Student: The target is an antibiotic biosynthesis monooxygenase from Pseudomonadota, with this sequence: MTRDASYYTILVEFDLKPGCRTAFMPLMLENARSSLSDEPGCLVFDVLSRADDEERVVLYEVYRDKSAFDAHLRAPHFLSFDAAIGDYVAAKRVIELSMESPPSAVTM

The starting binder is a nanobody: QVQLQESGGGLVQPGGSLRLSCAASGDGFDLYTIGWYRQSPGKQRELVATINIGGGTSHVYSVKGRFTISRENAKNAWYLQMNSLKPEDTGVYYCHARDYLDRESWGQGTQVTVSS

Predicted complex (target, then binder):
Amino acid sequence: MTRDASYYTILVEFDLKPGCRTAFMPLMLENARSSLSDEPGCLVFDVLSRADDEERVVLYEVYRDKSAFDAHLRAPHFLSFDAAIGDYVAAKRVIELSMESPPSAVTM
Amino acid sequence: QVQLQESGGGLVQPGGSLRLSCAASGDGFDLYTIGWYRQSPGKQRELVATINIGGGTSHVYSVKGRFTISRENAKNAWYLQMNSLKPEDTGVYYCHARDYLDRESWGQGTQVTVSS
Repeated sequence: MTRDASYYTILVEFDLKPGCRTAFMPLMLENARSSLSDEPGCLVFDVLSRADDEERVVLYEVYRDKSAFDAHLRAPHFLSFDAAIGDYVAAKRVIELSMESPPSAVTM
Repeated sequence: QVQLQESGGGLVQPGGSLRLSCAASGDGFDLYTIGWYRQSPGKQRELVATINIGGGTSHVYSVKGRFTISRENAKNAWYLQMNSLKPEDTGVYYCHARDYLDRESWGQGTQVTVSS
């Protein structure tokens, strides 16, 4: 049986309001750092900007399972981040992904 | 599944106040962004206010300073305090919940009538 481990993987896209990157990005980077540091179940938290539009921020996140992701949503660093960003974000989209190959960052 | 039920609607004079309540059932209520929408006669349903998982709030410009959204996670409930009501606030008010993946749940609506 090779299907017992089921990583919870998401892609998050933020469209920032014009001029809000300077305020948003420090909050996002602190959330990313704390997630990796303080959550045993957070395996990957990559923060990216679209090369063609730096006000479009993309996150690639991998959690050990769905329960680990729910724990992330309850974490103090996430709650602080989520409370602070509303004035900076025009839109957010979340895409669930299925892991089709072993995640490179986790196996390093 | 989250099931939602509104209460607190009714008839009020212009300048008056109402407090709407939304009760939720189901697991994981604290993991939802929650809010209120309204539908006025002859118009499309519109967002009124939201409050996210971390407690950040947003209100549409037309109600800013008059309406306040709040939530009580321990009671699985959220509220819309509506002050300085105007006839144009008349409509059916819906409570709304959205999980982090944008999957939505809606209440059945409560009528608010502001009559001059």

Where does it sit on the target?

Tutor: The site spans a helical stretch, including Phe69, Leu73, Arg74, Phe78 and Asp82, and strands bearing Lys92, Val94 and Glu96. Numbering is sequential along each chain, with no antibody scheme. All structures and binding outcomes here are computed, and none has been confirmed by experiment.

Student: The first trial is L31Q in the binder's CDR1, where Leu31 rests against target Asp70, Leu73 and Arg74. Is the effect on affinity positive, negative or null?

Tutor: Strongly negative, in the prediction. No reliable binding pose emerges, probably because a polar amide is a poor partner for Leu73. The parent, meaning the best design so far, changes only when a trial improves on it.

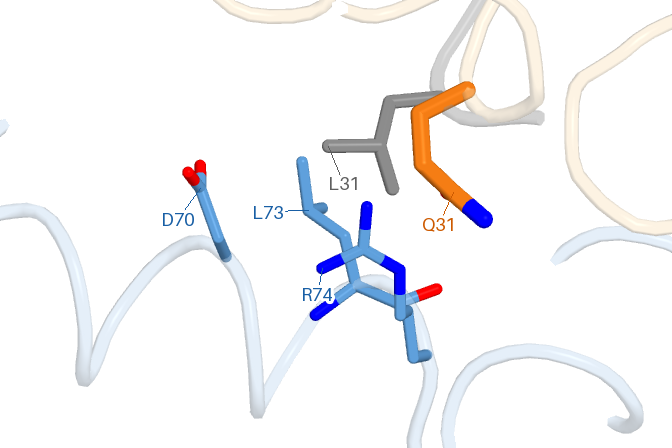
L31Q overlaid on the parent's pose, with the old side chain gray, the new one orange, and target Asp70, Leu73 and Arg74 blue. Only one of the repeated predictions is pictured each time, with dashes for its possible hydrogen bonds; the discussion ignores those that don't recur across predictions.

Student: In CDR3, Leu101 touches target Val94 and Glu96. True or false: L101K changes binding very little.

Tutor: False; predicted binding deteriorates sharply, and the binder's placement becomes uncertain. Despite the nearby glutamate, lysine may be too long to fit beside Val94.

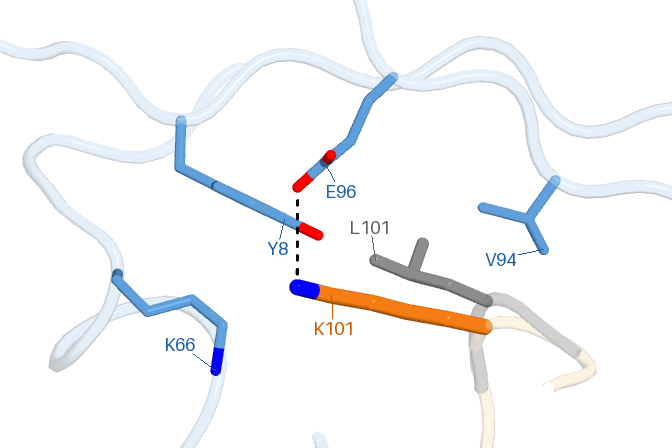
L101K beside target Tyr8, Lys66, Val94 and Glu96.

Student: Back at Leu31, against target Asp70, Leu73 and Arg74, how does L31I affect recognition?

Tutor: Recognition is predicted to improve, so this becomes the parent. Ile31 meets the same residues, which suggests that keeping a nonpolar side chain while moving its branch gives a better fit.

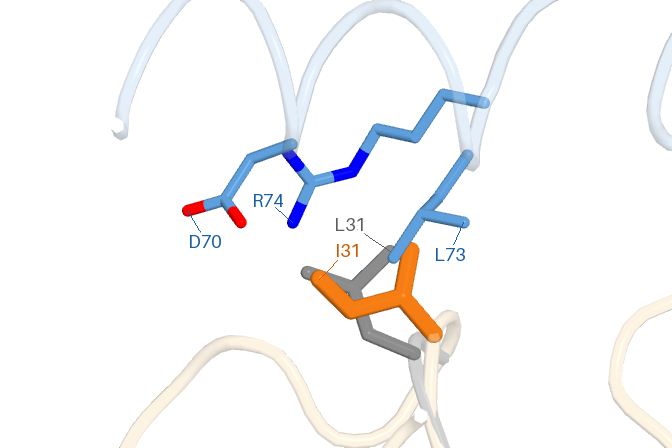
L31I beside target Asp70, Leu73 and Arg74.

Student: In CDR2, Ile53 touches target Phe78 and hydrogen-bonds through its backbone to Asp82, while binder Leu101 meets Val94 and Glu96. Will the target be bound less tightly after I53Y with L101K?

Tutor: Yes, far less tightly in the model, with no dependable pose. L101K was already damaging alone, so this says little about tyrosine at 53.

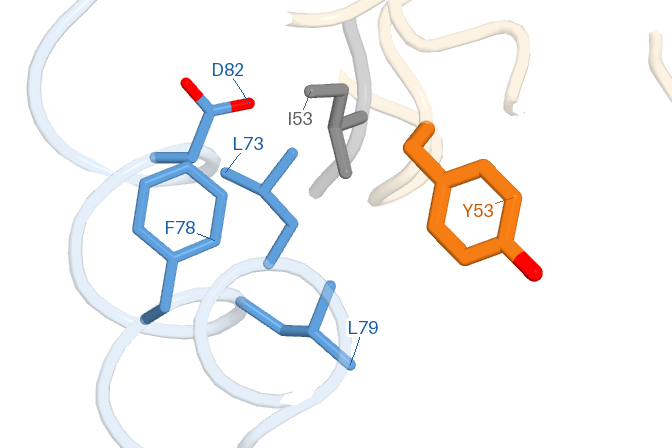
I53Y overlaid on the parent's pose, near target Leu73, Phe78, Leu79 and Asp82.

Student: Does L101F, replacing that same leucine against target Val94 and Glu96, disrupt association?

Tutor: Yes, predicted association is badly disrupted, and no clear arrangement is found. Phenylalanine is hydrophobic too, so its bulk or shape is the likelier problem.

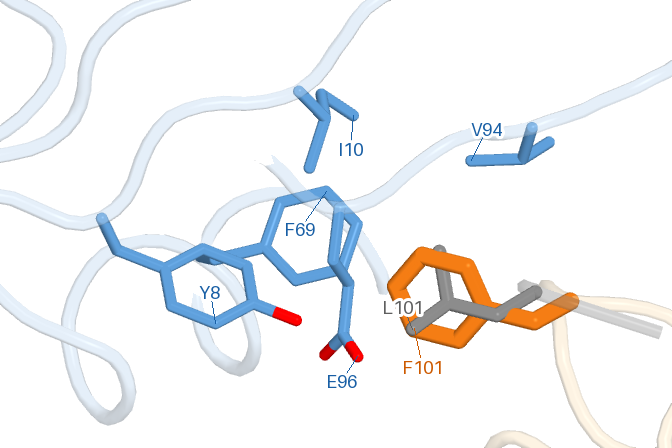
L101F among target Tyr8, Ile10, Phe69, Val94 and Glu96.

Student: Asp30 in CDR1 forms a salt bridge with target Arg74. Should D30E be considered a gain-of-binding mutation?

Tutor: No, it is expected to lose binding. Glu30 keeps the bridge and reaches target Leu73 and Asp70, bringing negative charges close together. The pose shifts: binder Tyr32 gains contact with Phe78 and Asp82, and binder Ile53 with Leu73, but Ile31 loses its packing. The longer acid seems to cost more than it brings.

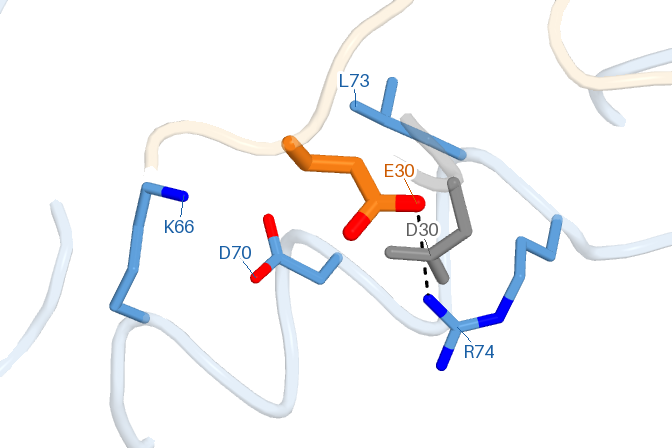
D30E near target Lys66, Asp70, Leu73 and Arg74, with the parent overlaid on the new pose.

Student: Gly28 in CDR1 only grazes target Arg74. Tyr100 in CDR3 nestles among target Phe69, Leu73, Phe78, Lys92 and Val94, with a backbone hydrogen bond to Lys92. Is the effect of G28L plus Y100R positive, negative or null?

Tutor: Negative, with a large predicted loss and no trustworthy pose. Putting a charge into that mostly hydrophobic pocket is a plausible cause, though the two mutations cannot be separated here.

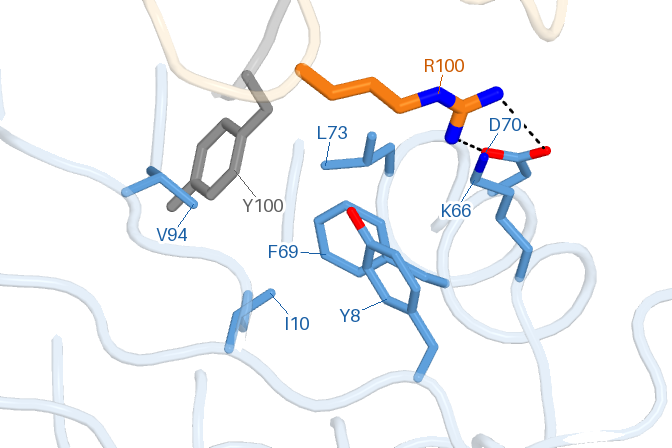
Y100R with target residues including Phe69, Leu73 and Val94.

Student: The backbone of Gly54 in CDR2 hydrogen-bonds to target Asp82. True or false: G54D makes little difference to binding.

Tutor: False; computed binding is much poorer, and the nanobody has no well-defined position. The new carboxylate may repel Asp82, or the loop may need glycine's flexibility and small size.

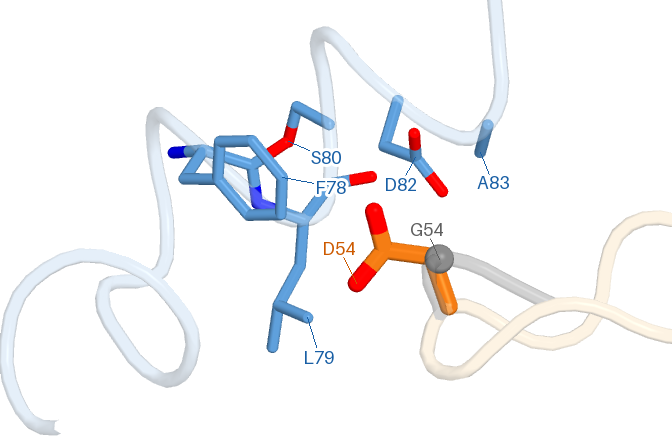
G54D overlaid on the parent's pose, near target Phe78, Leu79, Asp82 and Ala83.

Student: Binder Tyr100 fills the pocket around target Phe69, Leu73 and Phe78. What does Y100T alone do to recognition?

Tutor: Predicted recognition suffers greatly, leaving no convincing pose. Threonine keeps a hydroxyl but is probably too short to replace the ring's packing.

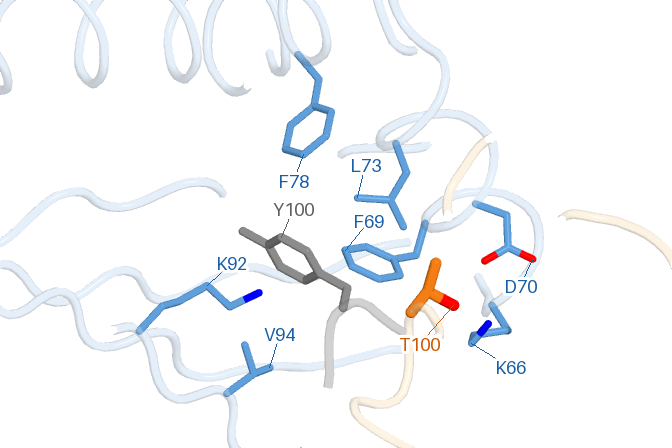
Y100T overlaid on the parent's pose, among target Phe69, Leu73, Phe78, Lys92 and Val94.

Student: Will the target be held less tightly after Y100E replaces the same pocket-filling tyrosine?

Tutor: Yes, less tightly by prediction, though the loss is milder than with threonine. Glu100 still touches target Phe69 and Leu73 but gives up Phe78, Lys92 and Val94. Its methylene groups may stand in for part of the ring.

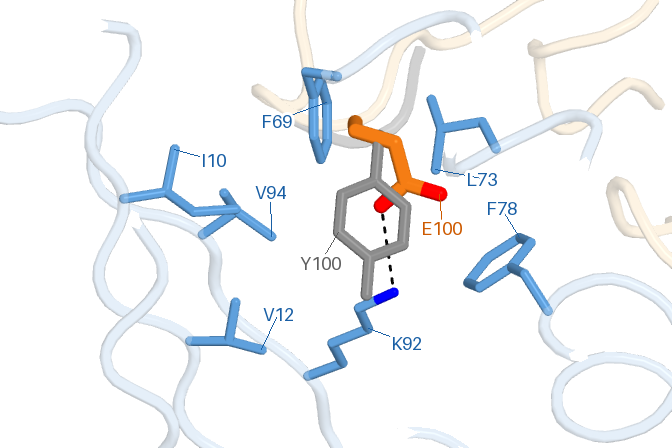
Y100E among target Phe69, Leu73, Phe78, Lys92 and Val94.

Student: In CDR2, Asn52 lies against target Asp82 and hydrogen-bonds to its backbone, while Ser58 makes no lasting contact. Does N52R with S58K disrupt association?

Tutor: No, modelled association is promoted, and both mutations join the parent. Arg52 keeps the hydrogen bond and adds a salt bridge with Asp82, while Lys58 has no regular partner on the target. The bridge is the likely explanation, but neither mutation is tried alone.

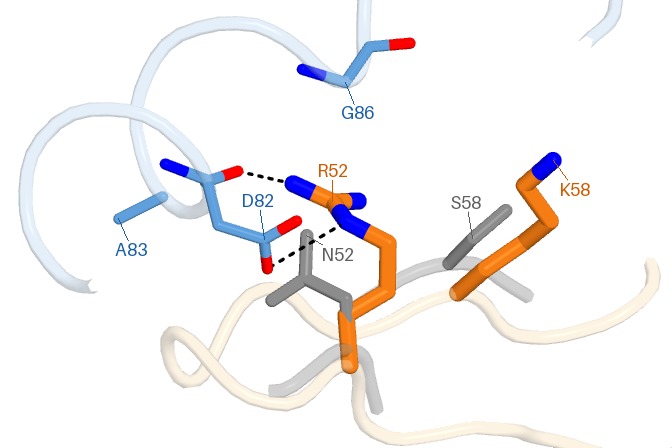
N52R and S58K, with target Asp82, Ala83 and Gly86.

Student: Binder Gly54 bonds to target Asp82, and Tyr100 both fills its pocket and bonds to target Lys92. Does G54Y with Y100P count as a gain-of-binding variant?

Tutor: No, it loses a great deal of predicted binding and cannot be placed with confidence. Proline removes the aromatic ring and constrains the backbone, while tyrosine may crowd position 54. Either could be responsible.

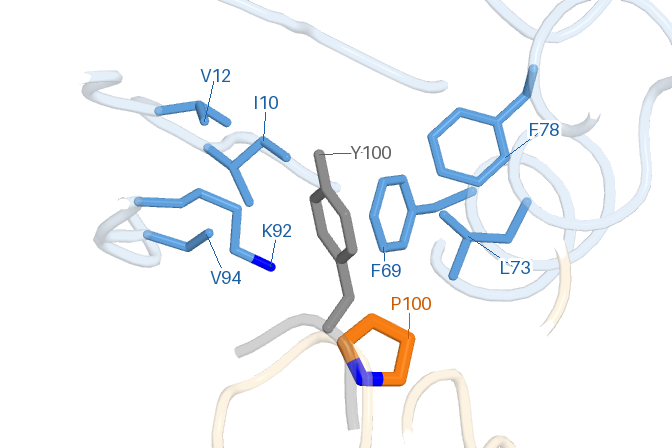
Y100P overlaid on the parent's pose, among target Phe69, Leu73, Phe78, Lys92 and Val94.

Student: L101S replaces the leucine lying against target Val94 and Glu96. Is the effect on affinity positive, negative or null?

Tutor: Positive, as computed, and it is carried forward. Ser101 still touches both and hydrogen-bonds to target Tyr8 and Glu96, while binder Arg103 gains a salt bridge with Glu96. A small polar group apparently fits where lysine and phenylalanine do not, and may leave room for Arg103.

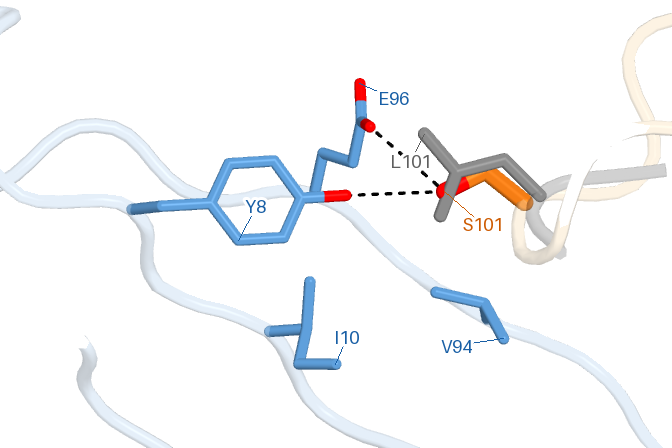
L101S beside target Tyr8, Ile10, Val94 and Glu96.

Student: True or false: G28K, at the binder glycine that just brushes target Arg74, changes binding very little.

Tutor: False; predicted binding improves, and this is the new parent. Lys28 also only skims Arg74, so the contacts do not explain the gain.

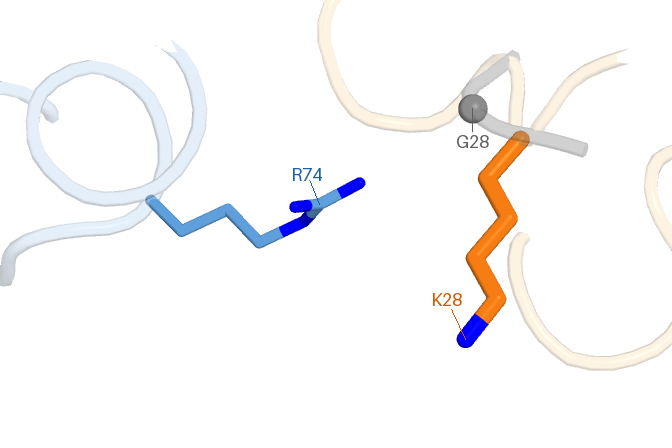
G28K near target Arg74.

Student: Binder Ser101 touches target Val94 and hydrogen-bonds to Tyr8 and Glu96. I wonder how S101H affects recognition.

Tutor: Recognition suffers in the model, so serine stays. His101 keeps the bond to Tyr8 and the contact with Val94 but loses Glu96. Its larger ring probably cannot take up the hydroxyl's position.

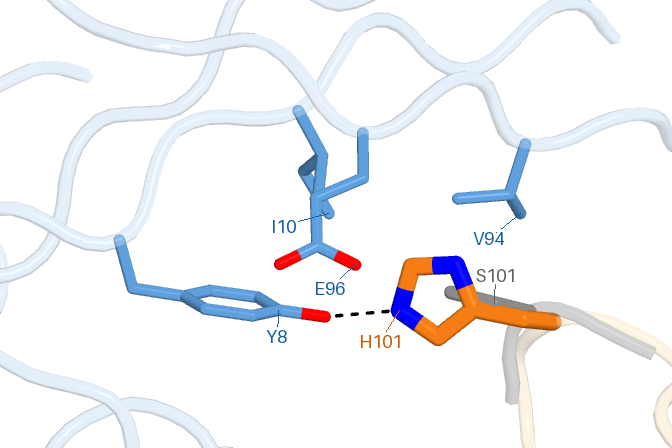
S101H beside target Tyr8, Ile10, Val94 and Glu96.

Student: Binder Arg52 has a salt bridge with target Asp82 and a hydrogen bond to its backbone. Will the target be bound less tightly after R52H?

Tutor: Yes, predicted binding is far weaker. His52 hydrogen-bonds to Asp82, but the bridge is gone. Binder Ile53 also loses Phe78, Gly54 its bond to Asp82, and Ser101 its packing against Glu96. Binder Lys28 now pairs with target Asp70 but approaches the like-charged Lys66. Arginine's reach and charge may help hold the wider interface in place.

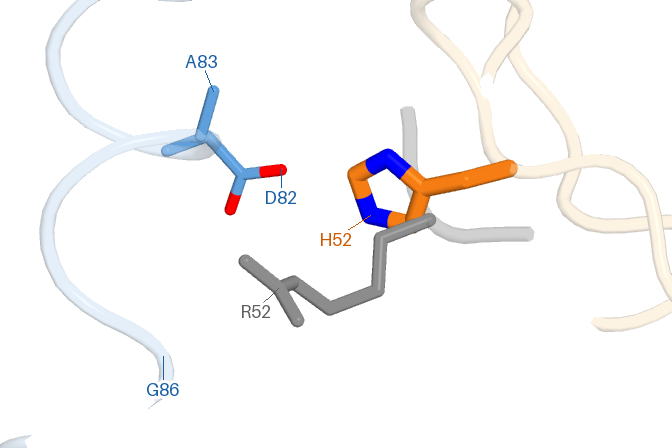
R52H beside target Asp82, Ala83 and Gly86.

Student: Which design is best overall?

Tutor: The one carrying G28K, L31I, N52R, S58K and L101S. It is predicted to bind far better than the start, with a confidently modelled interface. Its sequence is: QVQLQESGGGLVQPGGSLRLSCAASGDKFDIYTIGWYRQSPGKQRELVATIRIGGGTKHVYSVKGRFTISRENAKNAWYLQMNSLKPEDTGVYYCHARDYSDRESWGQGTQVTVSS

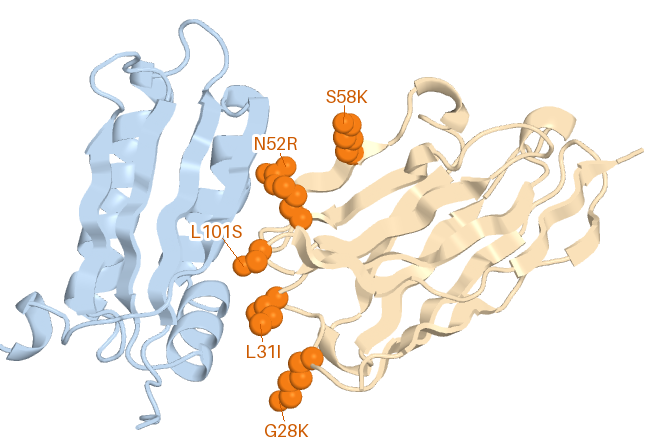
The final complex, with the target pale blue, the binder pale orange, and side chains that differ from the start as orange spheres.

Student: So what does this target want from a binder?

Tutor: The predictions favor a hydrophobic center with well-matched polar partners around it. At the center, they favor tyrosine at binder position 100 for the pocket around target Phe69, Leu73 and Phe78, and isoleucine at 31 against Leu73, with binder Ile53 kept against Phe78.

Target Asp82 is best served by a long, positive arginine at 52 and glycine at 54. Target Arg74 suits the short acid Asp30, and target Tyr8 and Glu96 suit a small serine at 101, with binder Arg103 also reaching Glu96. Lysine at 28 helps for unclear reasons, and the value of lysine at 58 is unknown.

The predictions argue against replacing Tyr100 with the nonaromatic residues tried, putting long or bulky side chains at 101, or using glutamine at 31 or histidine at 52. They also disfavor bringing an acid close to target Asp70 or Asp82.